Client: What is the target, and where does the binder sit?

Consultant: The target is ribosomal protein L11 methyltransferase from Synergistota, possibly just one domain of it. The site spans several helices and the neighbouring strands and loops. The structures and binding effects are all predictions, so they may be mistaken.

Client: Here is the target sequence: MLELMESTPLEGKAVADIGTGSGILAIAAARLGARSVVARDLDPAVMPEIQENCRLNAVPPEVVTAEVGDLLKDFRHRVDLVVANILLEPLLTMLPHLREALLPGGRAIFSGMVQKERERFLEALREHRFDVQEERSRGEWWGVAVAPEAGSEPSGA

And the starting design, a 67-residue minibinder: GIERYQRKIAPRVKRKARKMSPSRADYYVHENLEALRVIVRASGDEEAERLYDEIEEELLELLRELQ

The two are predicted to dock like this:
Amino acid sequence: MLELMESTPLEGKAVADIGTGSGILAIAAARLGARSVVARDLDPAVMPEIQENCRLNAVPPEVVTAEVGDLLKDFRHRVDLVVANILLEPLLTMLPHLREALLPGGRAIFSGMVQKERERFLEALREHRFDVQEERSRGEWWGVAVAPEAGSEPSGA
Amino acid sequence: GIERYQRKIAPRVKRKARKMSPSRADYYVHENLEALRVIVRASGDEEAERLYDEIEEELLELLRELQ
């Protein structure tokens, strides 16, 4: 995840961390210069932990905002970068909603998959008209950075 | 601060990694170390960077034990 994030300029950008857990990726994005980060998780029990972790790292609540939500369902933000380090099946359910979560020129970075899942996810990306920008692997684990295919940008979809 | 944050998350990463398969533990530890490294380097705090080096060494040694 972080190698792909560091190749993406975040200074002044809006980020969404989907399936944030303890908020470590959201805090890292803030430290990489993100102007705002939405840290979203299905489990409301992680919200106090995210707040404490931000406090310990001197990350203002105006920069990292925690919210409860189910992946990109009813997601009311448009961001420059979506990051998600979660399992394949949740990632697949996000793809139909991903464009409407992105600003023009926006990207997404996905990790938490294994190499044998790569072909299935690449096919799903093609079906939803996303281009692969970069890939990274560590042993059997695989991650990818993607962008909307040229001419398929959001128009309120 | 950030030193207290590091001391909070390092034992948690260690405990969770011990309950994983070696492959999953390797991924989990490295993802957390990479994120933590970004956070610590951005702080510019030399004491926090020295603590990070200690935590990194400790967690990488754990991964070798789990092999």

Each step alters the template, meaning the best design so far. How does the start make contact?

Consultant: Its first helix lies along the target's Glu49, Asn53 and Leu56. Its second runs from the target's Trp141 to a largely hydrophobic patch of Leu2, Ile24, Ile27, Ala28 and Leu32.

Client: What does the swap E34D do?

Consultant: The modelled interaction is essentially unchanged, so the template stays. The binder's Glu34 rests against the target's Leu2, near the like-charged Glu3. The shorter Asp keeps Leu2 and forms a salt bridge with the target's Arg138, though that attractive pairing brings no clear gain.

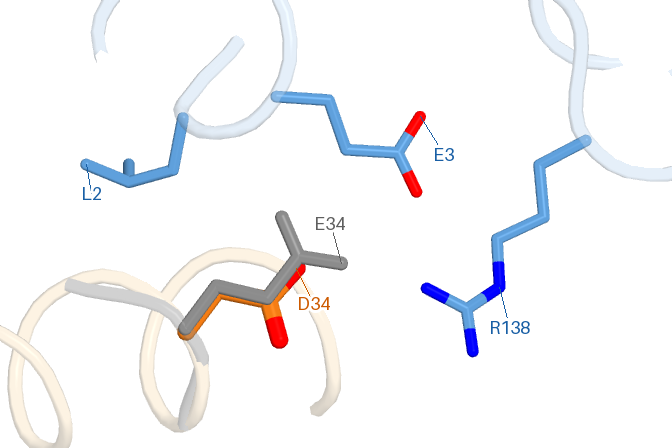
E34D near the target's Leu2, Glu3 and Arg138, with the old side chain gray, the new one orange and target residues blue. Dashes in these pictures mark polar contacts in a single prediction; the text counts only contacts that most of the models share.

Client: And I39W?

Consultant: It is predicted to destabilize the complex severely, and is dropped. The binder's Ile39 nestles against the target's Ile27 and Ala28, whereas the Trp variant has no reliable placement. The large ring probably cannot fit there.

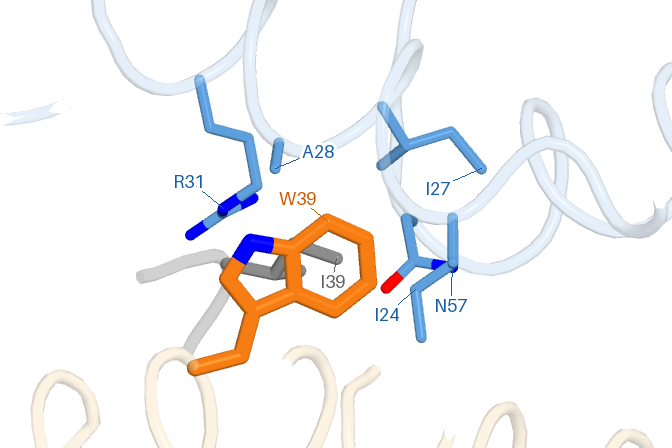
I39W with the target's Ile24, Ile27, Ala28 and Arg31.

Client: What about Y5F, S21T and E34D together?

Consultant: This is expected to be a stronger binder and becomes the template. Phe5 keeps the tyrosine's contacts with the target's Asn53, Leu56 and Asn57 and adds Ile24 and Ile27. Position 21 makes no lasting contact either way, and Asp34 again pairs with the target's Arg138. Losing the hydroxyl plausibly suits those hydrophobic isoleucines, but Phe5 is not tested alone.

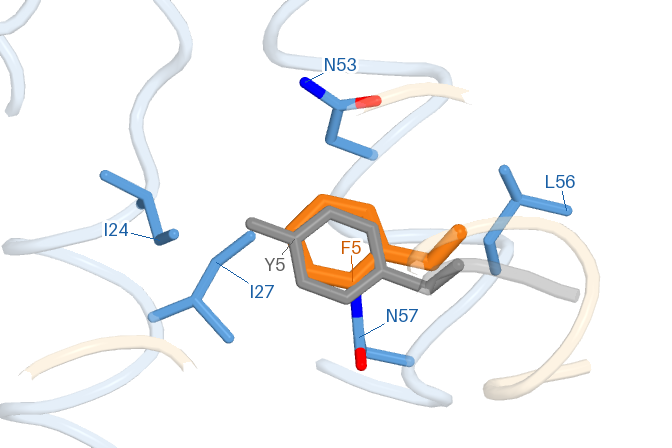
Y5F among the target's Ile24, Ile27, Asn53, Leu56 and Asn57.

Client: How do S23M, I39W and A42Y fare?

Consultant: The modelled interaction gets far weaker, and none is kept. In the template, Ser23 hydrogen bonds to the target's Glu140 and Trp141, Ile39 meets its Ile27 and Ala28, and Ala42 meets its Arg31. The variant cannot be placed with confidence. I39W does that alone, so we learn little about the other swaps.

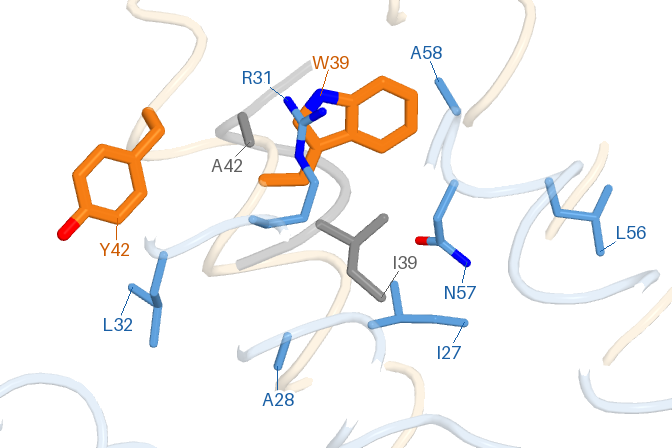
I39W and A42Y near the target's Ile27, Ala28, Arg31 and Leu32.

Client: Suppose the step is I9W, E31P and V38F.

Consultant: Expect a much weaker binder, leaving the template in place. Trp9 gains packing on the target's Ile24, and Phe38 spreads from Ala28 and Leu32 to Leu2, Glu6 and Arg31. But Pro31 gives up the glutamate's hydrogen bonds to the target's Met1 backbone and Asn85. Proline also disrupts helices, making it a reasonable suspect among these swaps.

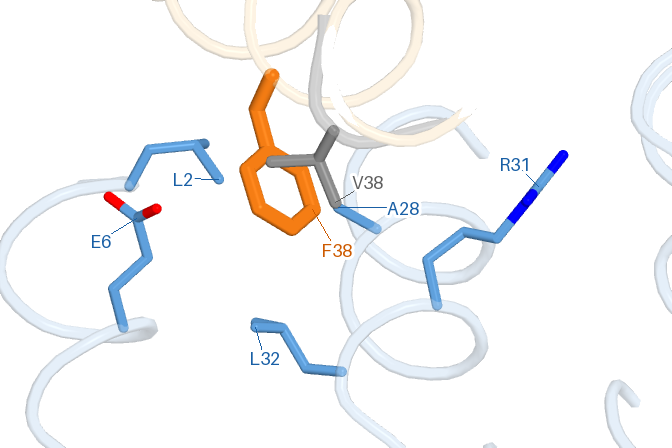
V38F with the target's Leu2, Glu6, Ala28, Arg31 and Leu32.

Client: What happens with H30N?

Consultant: It is predicted to leave the complex about as stable, and is not adopted. The binder's His30 leans on the target's Arg138, while Asn only grazes it. That contact seems to contribute little.

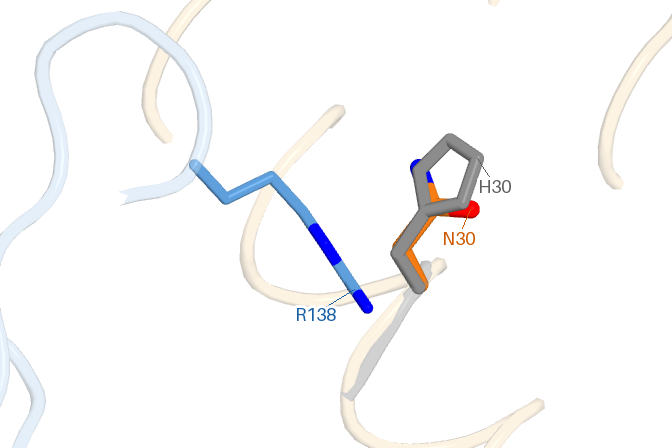
H30N beside the target's Arg138.

Client: And G1L with F5L and H30D?

Consultant: These are predicted to destabilize the complex greatly, so the template holds. Beforehand, Gly1 brushes the target's Leu56, Phe5 sits between its Ile24, Ile27 and the Asn53 helix, and His30 touches its Arg138. Afterwards no trustworthy arrangement emerges. Leucine may fill the ring's space poorly, though the swaps cannot be separated.

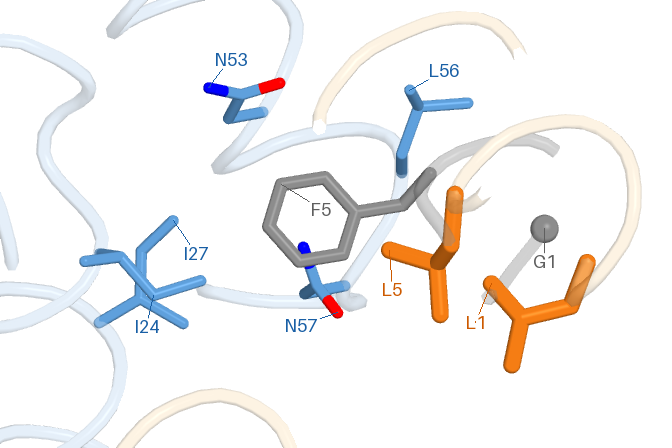
F5L and G1L with the target's Ile24, Ile27, Asn53 and Leu56.

Client: Where do R12L, S23M and L36F lead?

Consultant: To a far weaker modelled interaction, and they are discarded. Leu12 loses the arginine's salt bridge with the target's Glu49. Met23 trades hydrogen bonds to the target's Glu140 and Trp141 for packing on them and Val114, while Phe36 presses more closely on its Ile24. The added packing apparently fails to make up for the lost polar contacts.

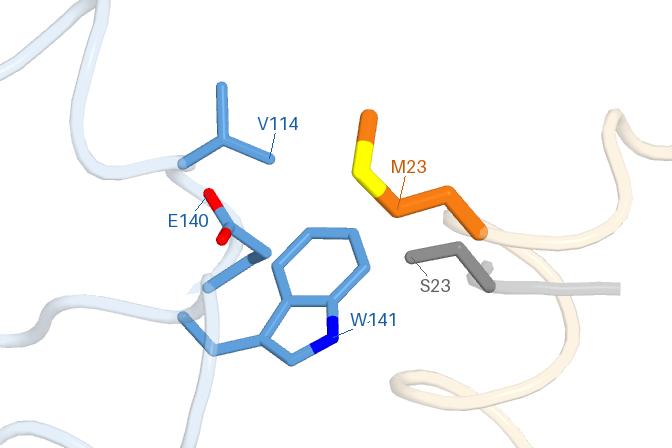
S23M against the target's Val114, Glu140 and Trp141.

Client: What does Y27R do?

Consultant: It is expected to bind about as well, and the template is unchanged. The binder's Tyr27 hydrogen bonds to the target's Ser111 and Gly112 backbone and lies against Trp141. Arg keeps only the Trp141 contact, which suggests the tyrosine's hydrogen bonds are dispensable.

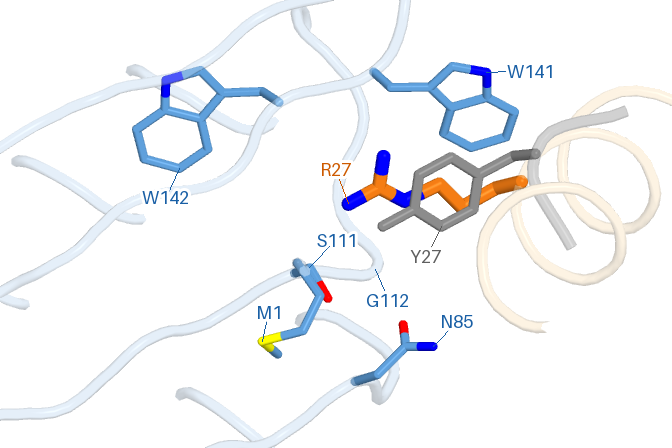
Y27R near the target's Ser111, Gly112 and Trp141.

Client: How about I2M, F5L and I39K?

Consultant: The prediction is a much weaker binder, and it is set aside. The template's Ile2 makes a backbone hydrogen bond with the target's Leu56, while Phe5 and Ile39 both touch its Ile27. With no dependable pose, the new contacts are unknown. Putting a charged lysine against the hydrophobic patch could be costly, as could losing the ring.

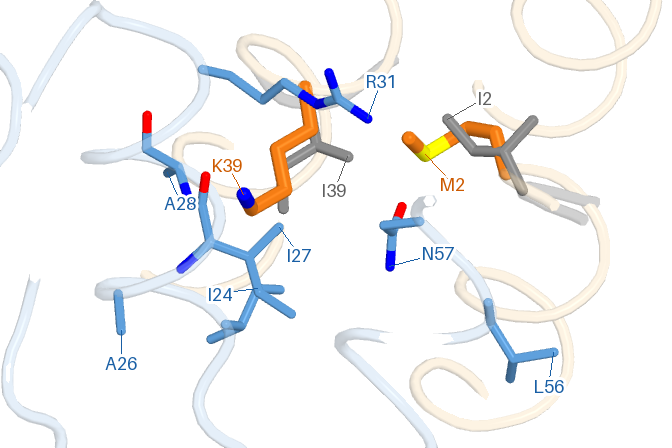
I39K and I2M, laid onto the earlier design's pose, with the target's Ile27, Ala28, Arg31 and Leu56.

Client: And Y27N?

Consultant: This swap is predicted to stabilize the complex, giving a new template. Asn27 stays against the target's Trp141 and replaces the tyrosine's hydrogen bonds with ones to the Met113 and Trp141 backbone. The binder's Arg24 gains a salt bridge with the target's Glu117, and its Glu31 bonds to Ser111, although its Ser23 loses hydrogen bonds. A short amide may suit this backbone edge and leave its neighbours room to settle.

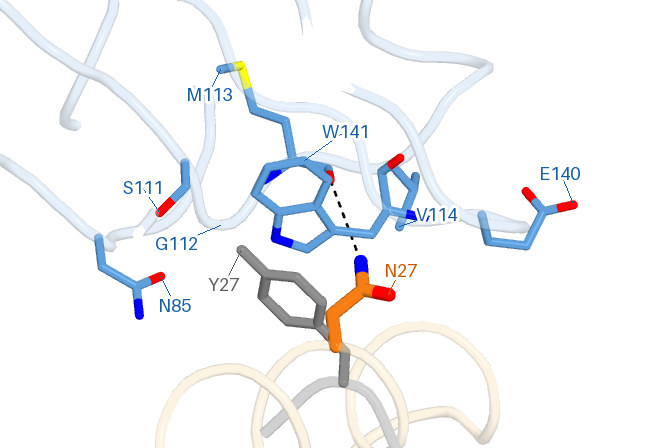
Y27N with the target's Ser111, Gly112, Met113 and Trp141.

Client: What comes of S23Y, R24L and A35V?

Consultant: The modelled interaction weakens sharply, so they are left behind. Tyr23 extends from the target's Glu140 to Val114 and Trp141, and Val35 adds the target's Leu25 to Ile24. However, Leu24 forfeits the salt bridge to the target's Glu117, and the binder's Asn27 loses its bonds to the target backbone. Disturbing that polar network is a plausible cause, with no single swap isolated.

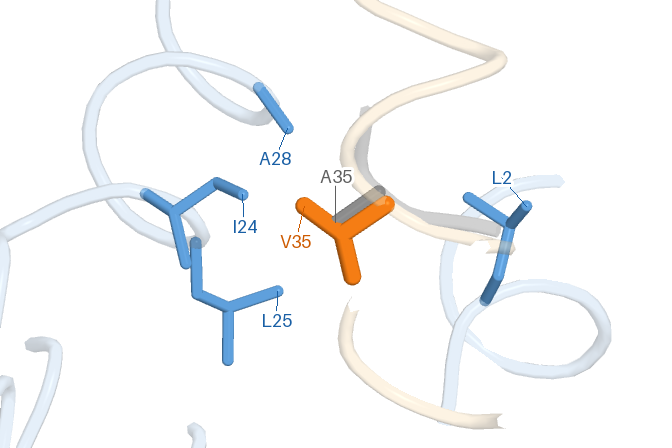
A35V with the target's Leu2, Ile24, Leu25 and Ala28.

Client: What of S23E, H30F and D34E?

Consultant: The modelled interaction stays about level, and so we keep the template. Glu23 gains a salt bridge with the target's Lys116 but sits near its negative Glu140. Phe30 reaches the target's Arg138, which His30 no longer steadily touches. Glu34 keeps the target's Leu2 but approaches Glu3 again. These effects may cancel, or each may be small.

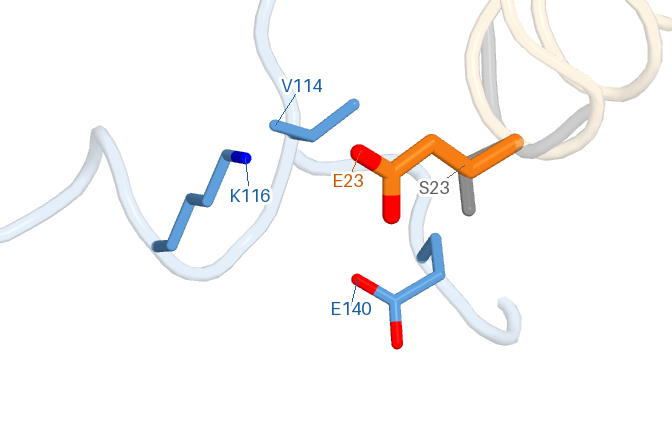
S23E near the target's Val114, Lys116 and Glu140.

Client: Does reversing a charge with R4E matter?

Consultant: Predicted stability hardly moves, and the swap is not retained. Both side chains lie against the target's Leu56, and Glu4 also comes near the like-charged Glu52. Charge here seems unimportant.

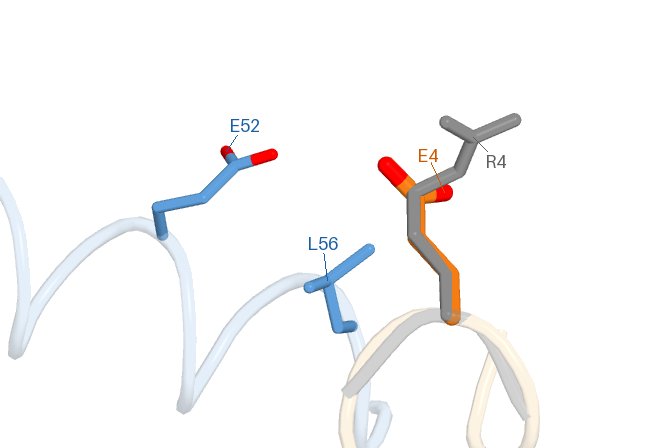
R4E beside the target's Glu52 and Leu56.

Client: And R4H, A35G and L36A?

Consultant: They are predicted to destabilize the complex substantially, and are rejected. His4 scarcely reaches the target's Leu56, while Gly35 and Ala36 lose their predecessors' packing on its Ile24. The binder shifts, forming some new polar contacts but losing the hydrogen bond from its Lys8 to the target's Asn53. Hollowing out the hydrophobic face probably contributes, and glycine can also loosen a helix.

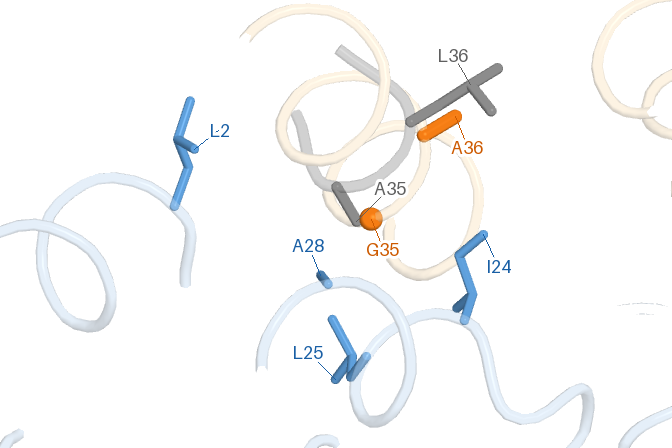
A35G and L36A with the target's Leu2, Ile24, Leu25 and Ala28.

Client: How do K8Q, E31D and A35V turn out?

Consultant: The variant is expected to be a far weaker binder, so the template stands. Gln8 loses the lysine's hydrogen bond to the target's Asn53. Asp31 exchanges the glutamate's bonds with the target's Met1, Ser111 and Trp141 for a hydrogen bond to Asn85 and a salt bridge with Arg138. Val35 again reaches the target's Leu25. Any of these could be responsible.

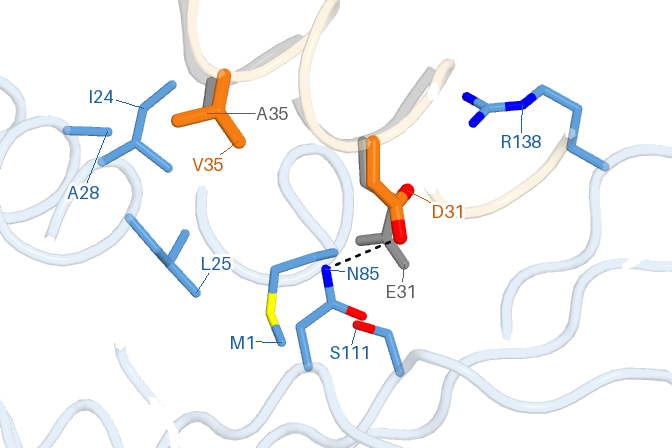
E31D and A35V with the target's Met1, Ile24, Leu25, Asn85, Ser111 and Arg138.

Client: What about A35L by itself?

Consultant: The modelled interaction gets weaker, and Ala35 stays. Alanine touches the target's Ile24, and leucine adds Leu25 and Ala28, yet the binder's Asn27 loses its bond to the target's Trp141 backbone. Extra bulk may nudge the helix out of position, which would also fit the variants carrying valine.

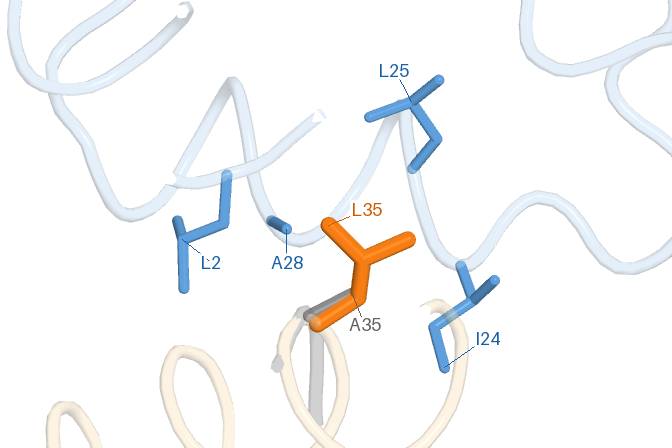
A35L against the target's Ile24, Leu25 and Ala28.

Client: And F5W?

Consultant: It is predicted to destabilize the complex considerably, so Phe5 remains. Trp keeps most of the ring's contacts and adds a hydrogen bond to the target's Asn53, but no longer meets Ile27. The binder's Arg4 also leaves the target's Leu56. The larger ring likely seats poorly, though these modest changes do not fully explain so large a loss.

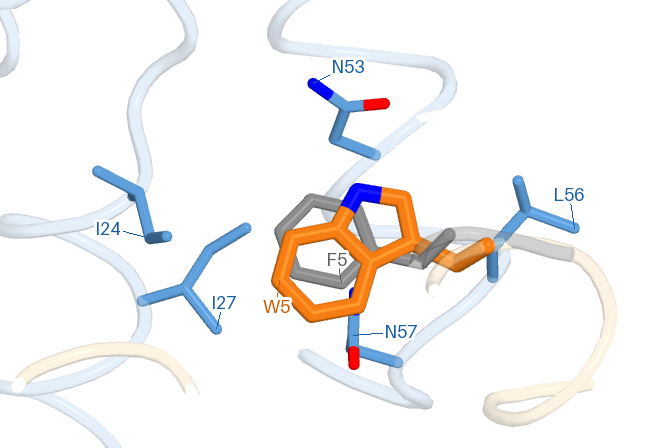
F5W among the target's Ile24, Ile27, Asn53, Leu56 and Asn57.

Client: What do K8R, D45N and L63V do?

Consultant: Together they are expected to make a stronger binder, which becomes the template. Arg8 preserves the lysine's hydrogen bond to the target's Asn53 and adds packing on Glu52, while the binder's Arg12 now lies against the target's Glu49. Positions 45 and 63 have no persistent target contact before or after. Arg8 is the natural explanation, but the others could act indirectly.

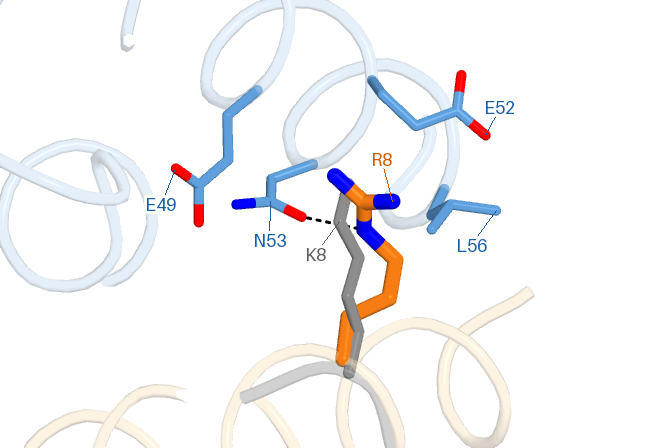
K8R with the target's Glu49, Glu52, Asn53 and Leu56.

Client: Which design is best overall?

Consultant: The one carrying Y5F, K8R, S21T, Y27N, E34D, D45N and L63V. It is predicted to bind far more strongly than the start, with a confidently modelled interface.

Its sequence is: GIERFQRRIAPRVKRKARKMTPSRADNYVHENLDALRVIVRASGNEEAERLYDEIEEELLELVRELQ

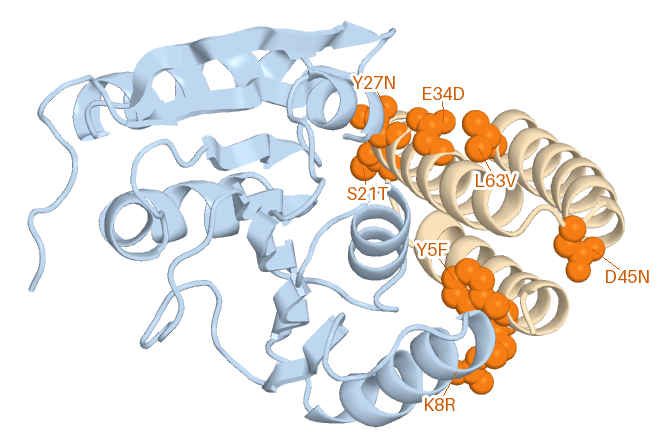
The final complex, with the target pale blue, the binder pale orange and side chains that differ from the start as orange spheres.

Client: So what does this target want from a binder?

Consultant: The predictions favor a closely fitted hydrophobic face over the target's Ile24, Ile27 and Ala28. On the binder, that means Phe5, a small Ala35 and aliphatic Leu36, Val38 and Ile39. Single swaps argue against Trp at 5 or 39 and Leu at 35.

Around that face they favor polar partners, most clearly the binder's short Asn27 for the target backbone at Trp141. Evidence from combined swaps supports keeping the binder's Arg8 by the target's Glu52 and Asn53, Arg12 by Glu49, Arg24 by Glu117, and Glu31 by Met1, Ser111 and Trp141. Binder positions 4, 30 and 34 look more tolerant. Avoid proline within the second helix, charge or cavities in the hydrophobic face, and trading salt bridges for bulk, since extra contacts often come with weaker predicted binding here.